Target, HTH hxlR-type domain-containing protein: MSWDAVSDTVCPIARSLSVVGDRWTMLILRELVMGVRRFDEIQAQTGMSSNLLSVRLKRLETDGVIERRAYSERPKRYEYYATEKGKELDPILLLLRSWGTKWGGYAEDEDLASELVHKETGERVHPEWRPPANGNPFSFDDVDATLSPAFEAERAARRTAFQNGKRSVARGAQ

Starting minibinder: SELFERVFKEVTENLSPEEARKFFIYIFVDEGSGPPLAESDDEEELRENLRDFLEEWEEREKRKRQ

This is the structural model for those sequences.
């Protein structure tokens, strides 16, 4: 069954998965939450091929989850932003973090990959966060993130490997 | 995409094959803007933007000669 056929149902979980049920969409949204908005930067952190990332970004744009905004006009260059529809996925992304924190095989004394604190109160978001009983929605717009040294090193290594791959392709094209 | 290939050849028709290859590398490798351009479905917008990228690249190549 193709992903397009998954939405042919009355089940809202299945309809949601027709939009976000691939392995890449939540990682793209993670990058946008972290302020990474340009095509090659997203590609560096996610490891997708250019074609796959292009197709996924176009589909998310068509589905109204993300939008492009020009940051240069001549030539036109774009950054990607979550729309209001896309930001309603923030609690789901945070629950994935909570589930992954609990079941991801971390050592007992291992630092969290990220610390999230609320901008107004300074309260930390618990690493196994649960939706509050009062139903208040979570938004990443309301928190600041600090990455562990290990996660910063991983992201830097991904950036370097991507740039080295580009240099290798350019050198080979001579 | 077929649209990108057609418009790219049009925009670069006055370049030598080597120059066209260097310009291709510029937008796909150096700038990273090539993949989004290759997925464009608006021919006139693509043409105008590729011409703007070409002007940018040509100015950059002129500075390298100085």
């Amino acid at each position: 069954m193709s992903w397009d056929a998954v939405s042919d149902t009355v089940c809202p979980i299945a309809r949601s998965l027709s939009v976000v049920g691939d392995r890449w969409t939540m990682l793209i949204l993670r990058e946008l939450v972290m302020g990474v908005r340009r095509f090659d930067e997203i590609q560096a952190q996610t490891g997708m091929s250019s074609n796959l990332l292009s197709v996924r970004l176009k589909r998310l744009e068509t589905d109204g989850v993300i939008e492009r905004r020009a940051y240069s006009e001549r030539p036109k260059r774009y950054e990607y932003y979550a729309t209001e529809k896309g930001k309603e996925l923030d609690p789901i992304l945070l629950l994935l973090r909570s589930w992954g924190t609990k079941w991801g095989g971390y050592a007992e004394d291992e630092d969290l990959a990220s610390e999230l604190v609320h901008k107004e109160t300074g309260e930390r978001v618990h690493p196994e966060w649960r939706p509050p009983a009062n139903g208040n929605p979570f938004s990443f717009d309301d928190v600041d993130a600090t990455l562990s040294p290990a996660f910063e090193a991983e992201r830097a290594a991904r950036r370097t490997a991507f740039q080295n791959g580009k240099r290798s392709v350019a050198r080979g094209a001579q | 995409s077929e649209l990108f290939e057609r418009v790219f050849k049009e925009v670069t028709e006055n370049l030598s094959p080597e120059e066209a290859r260097k310009f291709f590398i510029y937008i796909f490798v150096d700038e990273g803007s090539g993949p989004p351009l290759a997925e464009s479905d608006d021919e006139e917008e693509l043409r105008e933007n590729l011409r703007d990228f070409l002007e940018e690249w040509e100015e950059r190549e002129k500075r390298k000669r100085q």

All structures and binding effects described here come from computation, and none has been measured.

## Mutant 1

The starting design is the first reference, the best design so far. What happens when the binder takes Asp30 to His, Glu39 to Lys and Asp52 to Glu? Asp30 grazes target Lys166, and Glu39 rests on target Ser54. Asp52 lies against target Arg74 and Pro75, forming a salt bridge with the arginine.

Prediction: The mutant is predicted to impair binding, and it has no reliable pose. Lys39 may be unwelcome on a target surface already rich in positive charge.

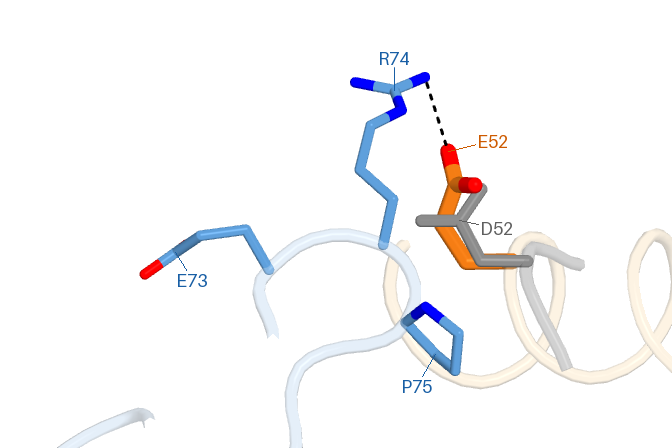
Asp52 to Glu near target Arg74 and Pro75, with the old side chain gray, the new one orange and target residues blue. Each close-up shows one of several predicted models, with close polar atoms joined by dashes; the description keeps to bonds found in a majority of the models.

## Mutant 2

Binder Arg21 and Ser33 lightly touch target Ala173 and Arg77, respectively, while Glu56 sits on target Pro75 and pairs with Arg77. How do Arg21 to Lys, Ser33 to Glu and Glu56 to Ala fare?

Prediction: These replacements are expected to hurt. The binder's placement becomes uncertain, possibly because alanine cannot supply the salt bridge to Arg77.

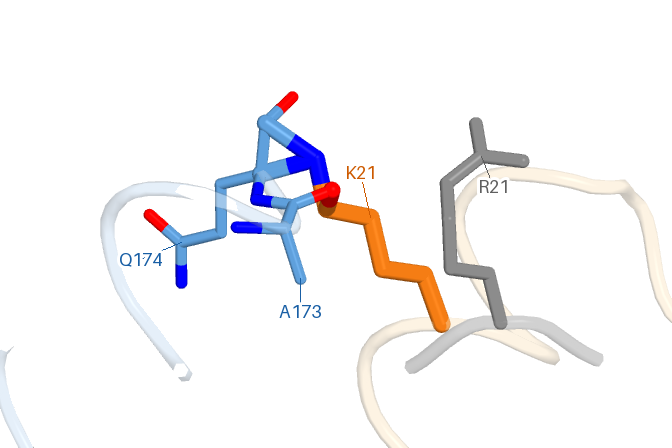
Arg21 to Lys beside target Ala173 and Gln174.

## Mutant 3

In the binder's third helix, Pro36 contacts target Phe39 and Glu39 contacts target Ser54. What follows from Pro36 to Leu with Glu39 to Ala?

Prediction: The pair is predicted to improve binding and becomes the reference. Leu36 keeps the phenylalanine contact, while Ala39 only brushes Ser54. Leucine plausibly offers the aromatic ring more nonpolar surface, although either replacement could be responsible.

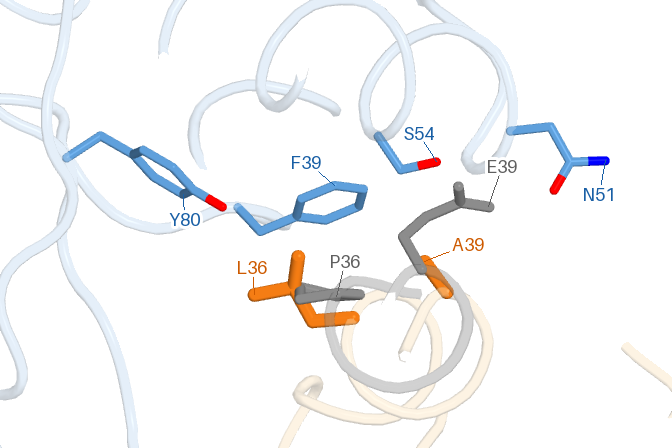
Pro36 to Leu and Glu39 to Ala, with target Phe39, Asn51, Ser54 and Tyr80.

## Mutant 4

Binder Glu31 and Glu56 both form salt bridges with target Arg77, and Asp30 has no lasting contact. What is the effect of Asp30 to Tyr, Glu31 to Phe and Glu56 to Ile?

Prediction: Binding is predicted to be severely impaired, with no dependable pose. Removing both acidic partners of Arg77 is a likely cause.

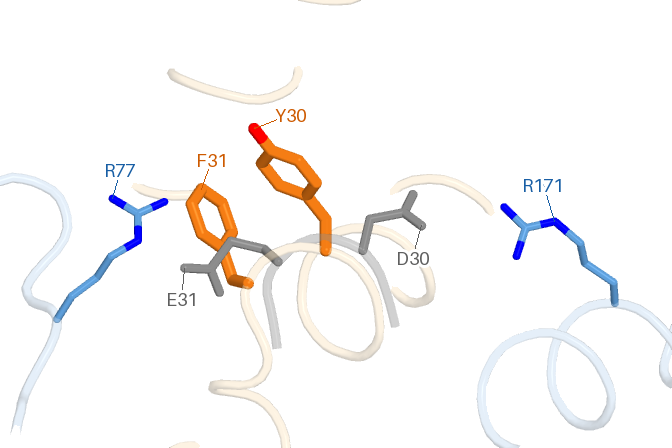
Glu31 to Phe and Asp30 to Tyr, laid onto the reference pose near target Arg77 and Arg171.

## Mutant 5

Binder Arg21 now leans on target Gln174, Asp30 remains free, and Glu56 meets target Pro75 and Arg77. How does the design respond to Arg21 to Asn, Asp30 to Met and Glu56 to Asp?

Prediction: This is expected to hurt greatly, and the complex is left unresolved. Aspartate keeps the charge at 56 but may lack the reach, though the other replacements could also contribute.

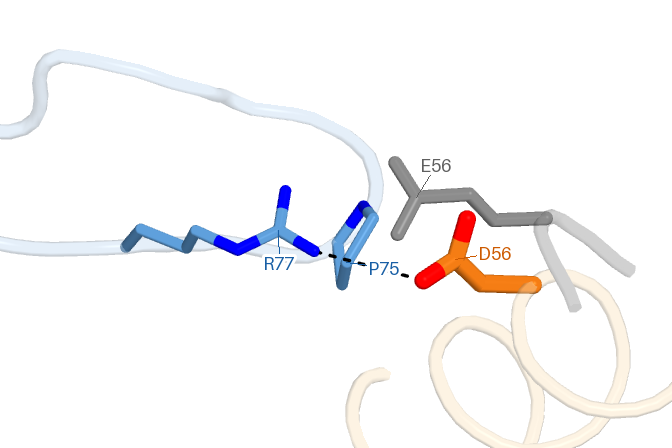
Glu56 to Asp beside target Pro75 and Arg77.

## Mutant 6

Binder Glu31 pairs with target Arg77, and the binder's loop residue Asp41 with target Lys58. What if their lengths are exchanged, through Glu31 to Asp and Asp41 to Glu?

Prediction: The exchange is predicted to impair binding sharply. No trustworthy pose emerges, so contacts cannot explain why. Preserving charge is evidently insufficient in this combination.

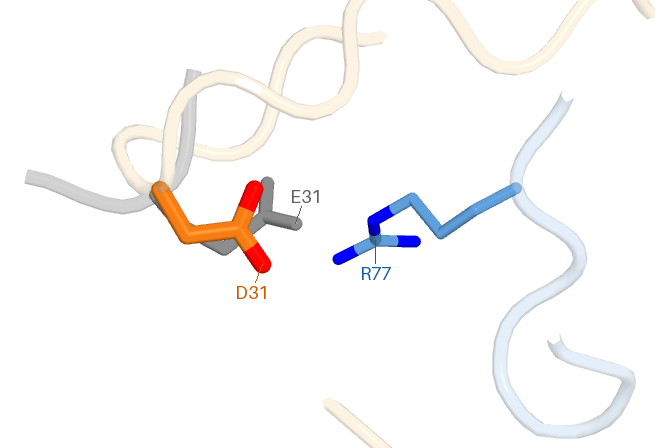
Glu31 to Asp next to target Arg77.

## Mutant 7

In the binder's fourth helix, Asp52 lies against target Arg74 and Pro75, and Phe53 against Pro75 and Arg77. What do Asp52 to Tyr and Phe53 to Met do?

Prediction: They are expected to hurt badly, leaving the binding mode undefined. This target loop may prefer a small acid near Arg74 and a flat ring against its proline.

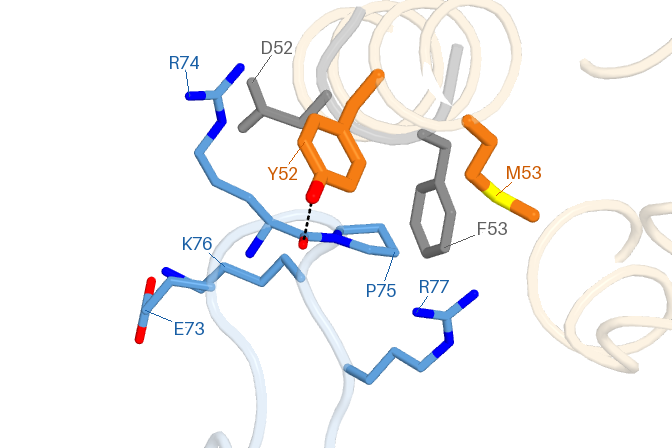
Asp52 to Tyr and Phe53 to Met along target residues Glu73 through Arg77.

## Mutant 8

Binder Gly32, in a loop, skims target Asp40 and Lys166. Pro35, in the following helix, touches target Phe39 and Ser50. How do Gly32 to Asp and Pro35 to Val compare with the reference?

Prediction: The mutant is predicted to impair binding heavily and cannot be placed with confidence. The turn may need glycine's flexibility, or the new acid may repel Asp40.

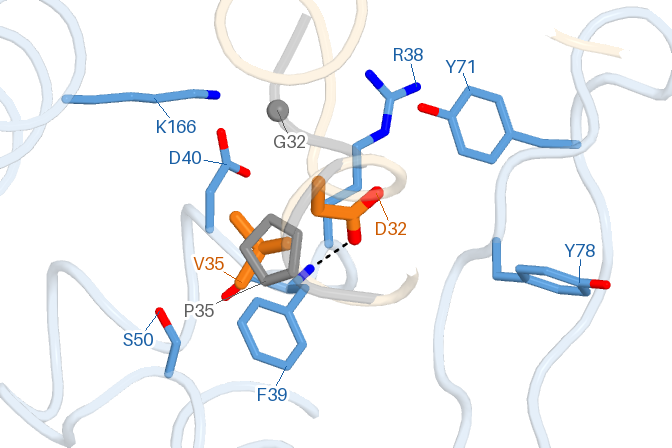
Gly32 to Asp and Pro35 to Val, with target Phe39, Asp40, Ser50 and Lys166.

## Mutant 9

What comes of Arg21 to Pro and Glu31 to Met in the binder's second helix? The old residues contact target Gln174 and Arg77, respectively.

Prediction: The replacements are expected to hurt considerably, and no credible pose remains. Methionine cannot form a salt bridge, and proline may disturb the helix.

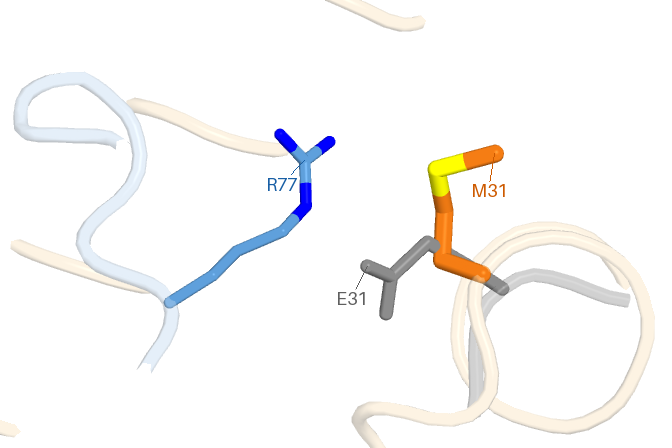
Glu31 to Met beside target Arg77.

## Mutant 10

Binder Glu31 pairs with target Arg77, Ala39 grazes target Ser54, and Asn49 hydrogen-bonds to the backbone of target Lys76. What results from Glu31 to Trp, Ala39 to Asn and Asn49 to Trp?

Prediction: Together they are predicted to impair binding. Trp31 lies on Arg77 without a salt bridge, and Asn39 hydrogen-bonds to Ser54. Trp49 retains the backbone bond and adds target Tyr78. The new contacts apparently fail to make up for the lost charge pair.

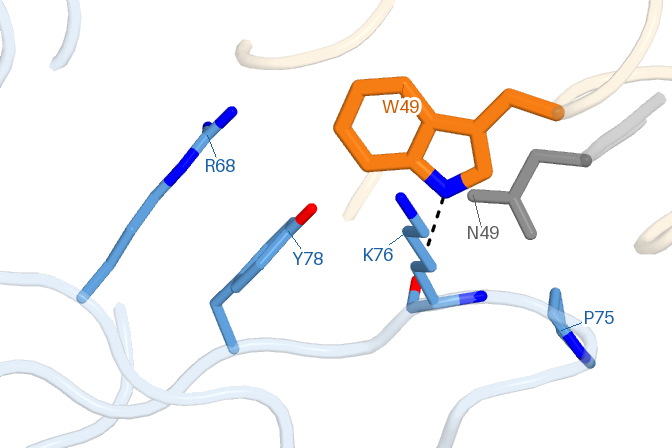
Asn49 to Trp among target Arg68, Pro75, Lys76 and Tyr78.

## Mutant 11

Binder Ile25 just reaches target Ala170, and Leu36 sits on target Phe39. What is the outcome of Ile25 to Val with Leu36 back to Pro?

Prediction: This pair is expected to hurt. Val25 settles against Ala170 and Pro36 still meets Phe39, so the contacts reveal no clear cause. The result is consistent with leucine being preferred at 36.

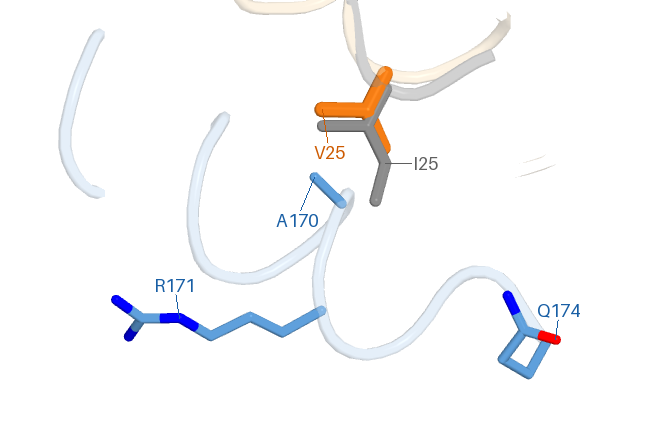
Ile25 to Val near target Ala170, Arg171 and Gln174.

## Mutant 12

Binder Glu31 forms its salt bridge with target Arg77, while Ala39 has little contact with target Ser54. How does Glu31 to Asp fare alongside Ala39 back to Glu?

Prediction: The mutant is predicted to improve binding and is the new reference. Asp31 keeps the salt bridge. Glu39 spreads over target Ser50, Asn51 and Ser54, hydrogen-bonding to Asn51.

Elsewhere, binder Phe24 gains target Val169, and Phe28 lies on target Lys166, taking over a backbone hydrogen bond from binder Val29. Binder Pro35 leaves Ser50. Since Asp31 also appeared in Mutant 6, its effect probably depends on the accompanying residues.

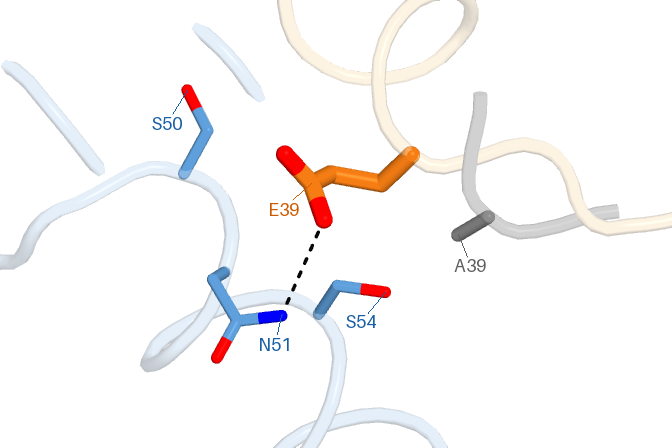
Ala39 to Glu facing target Ser50, Asn51 and Ser54.

## Mutant 13

Binder Ile25 contacts target Ala170, Pro35 contacts target Phe39 and Asp40, and Asp41 pairs with target Lys58. What do Ile25 to Leu, Pro35 to Ala and Asp41 to Glu bring?

Prediction: Binding is predicted to stay about level, so the reference stands. Leu25 adds target Arg167, Ala35 keeps only Phe39, and Glu41 loses the salt bridge. Binder Val29 moves from target Lys166 to Gln163, Leu36 reaches target Tyr78, and Phe28 loses its backbone bond. Gains and losses may cancel.

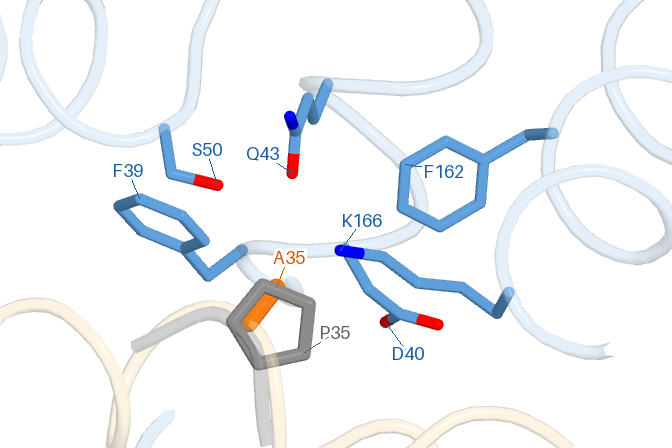
Pro35 to Ala near target Phe39, Asp40, Gln43 and Ser50.

## Mutant 14

Binder Phe24 covers target Val169 and Ala170. Asp52 and Glu56 flank target Pro75, pairing with Arg74 and Arg77. What happens with Phe24 to Leu, Asp52 to Glu and Glu56 to Phe?

Prediction: The combination is expected to hurt severely, and the model finds no firm pose. Losing the acid at 56 is again a suspect, though it is not tested alone.

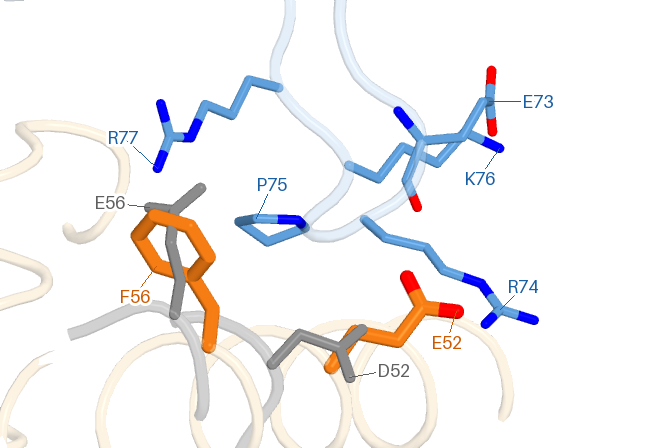
Asp52 to Glu and Glu56 to Phe beside target Arg74, Pro75 and Arg77.

## Mutant 15

Binder Ile25 rests on target Ala170 and Pro35 on target Phe39 and Asp40, while Arg63 makes no sustained contact. What if Ile25 to Leu and Pro35 to Ala come with Arg63 to Lys?

Prediction: This set is predicted to improve binding and is carried forward as the reference. Leu25 spans target Arg167 and Ala170, Ala35 keeps both neighbors, and Lys63 stays off the target. Binder Arg21 gains Ala170, while Val29, Leu36 and Phe28 change as in Mutant 13.

Unlike that mutant, this one retains Asp41. Aspartate may therefore suit the loop better, although an indirect effect of Lys63 remains possible.

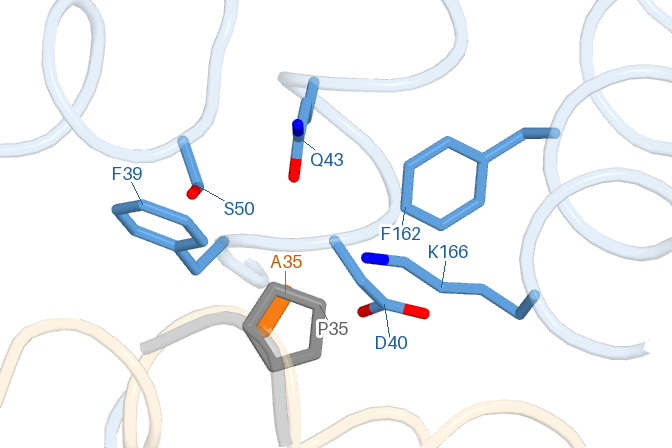
Pro35 to Ala with target Phe39, Asp40, Phe162 and Lys166.

## Mutant 16

Binder Glu39 now hydrogen-bonds to target Ser50 and Asn51 and touches Ser54. Glu56 still meets target Pro75 and Arg77. How do Glu39 to Gly and Glu56 to Val fare?

Prediction: A large impairment of binding is predicted, without a settled pose. Neither side chain can form the old polar bonds, and glycine may also loosen the helix.

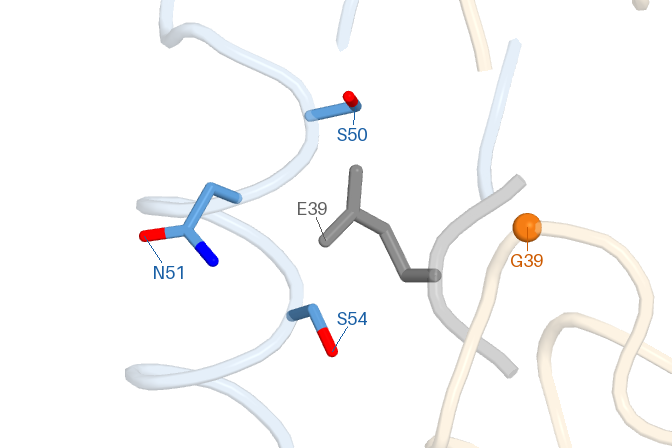
Glu39 to Gly, laid onto the reference pose by target Ser50, Asn51 and Ser54.

## Mutant 17

Binder Leu25 contacts target Arg167 and Ala170, and Glu39 bonds to target Ser50 and Asn51. What follows from Leu25 back to Ile with Glu39 to Gln?

Prediction: The pair is expected to hurt greatly. Gln39 keeps its neighbors but loses the hydrogen bonds, and Ile25 gives up Arg167. Binder Arg21, Phe24 and Phe28 lose target Ala170, Val169 and Lys166, respectively, although Val29 regains Lys166. Both patches seem to loosen, and the carboxylate may be a better hydrogen-bond acceptor here than the amide.

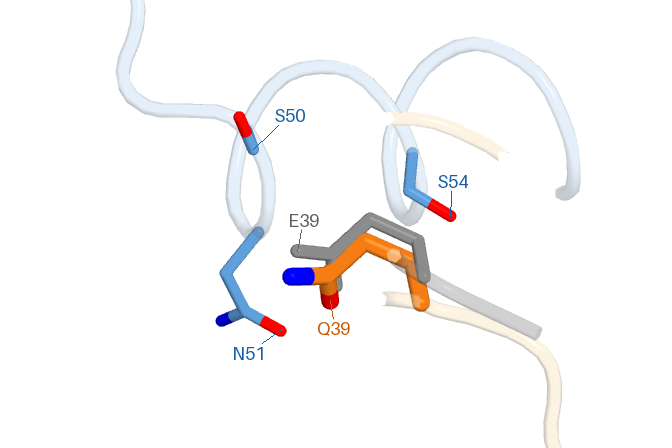
Glu39 to Gln against target Ser50, Asn51 and Ser54.

## Mutant 18

Binder Ser33 grazes target Arg77, Glu39 bonds to target Ser50 and Asn51, and Phe53 lies on target Pro75 and Arg77. What do Ser33 to Gln, Glu39 to Thr and Phe53 to Trp do?

Prediction: They are predicted to impair binding strongly, and the pose becomes unreliable. Threonine may be too short for those hydrogen bonds, and tryptophan too bulky for the loop.

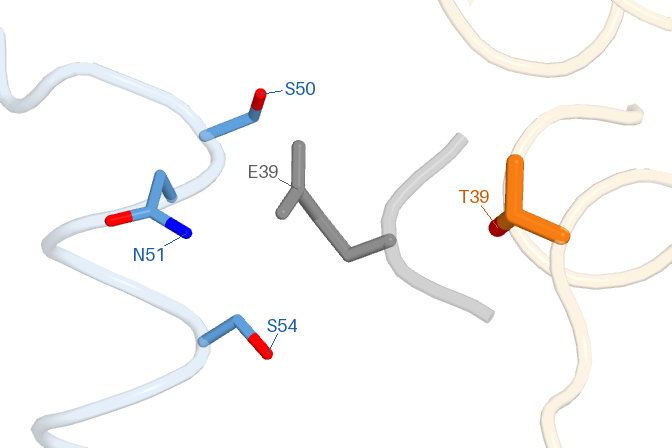
Glu39 to Thr, laid onto the reference pose near target Ser50, Asn51 and Ser54.

## The resulting design

Mutant 15 is the best overall, with a confidently modelled interface and far better predicted binding than the start. It carries Ile25 to Leu, Glu31 to Asp, Pro35 to Ala, Pro36 to Leu and Arg63 to Lys.

Final sequence: SELFERVFKEVTENLSPEEARKFFLYIFVDDGSGALLAESDDEEELRENLRDFLEEWEEREKKKRQ

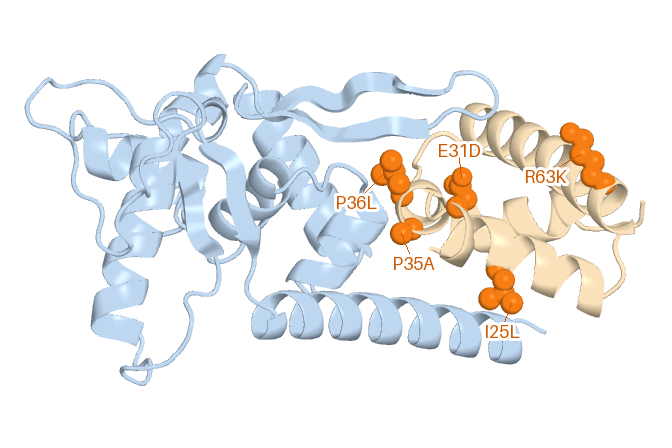
The final complex, with the target pale blue, the binder pale orange and side chains that differ from the start as orange spheres.

## What this target wants

The predictions favor acids around target Arg74 through Arg77: binder Asp31 and Glu56 for Arg77, and Asp52 for Arg74. Binder Phe53 supplies a ring against target Pro75, and Asn49 bonds to the target backbone at Lys76.

Near target Phe39, they favor a small Ala35 and a nonpolar Leu36 on the binder. In the later designs, binder Glu39 provides a long hydrogen-bond acceptor for target Ser50 and Asn51. Along the target helix from Gln163 to Ala170, they favor the binder's hydrophobic Phe24, Leu25, Phe28 and Val29, with Arg21 at the edge.

Every mutant that removes the acid at binder position 31, or alters Asp52, Phe53 or Glu56, is predicted to bind worse, so these are the changes to avoid. Keeping Gly32 and Asp41 also looks prudent. Because replacements always came in groups, these preferences are inferences, and even conservative ones can depend on context.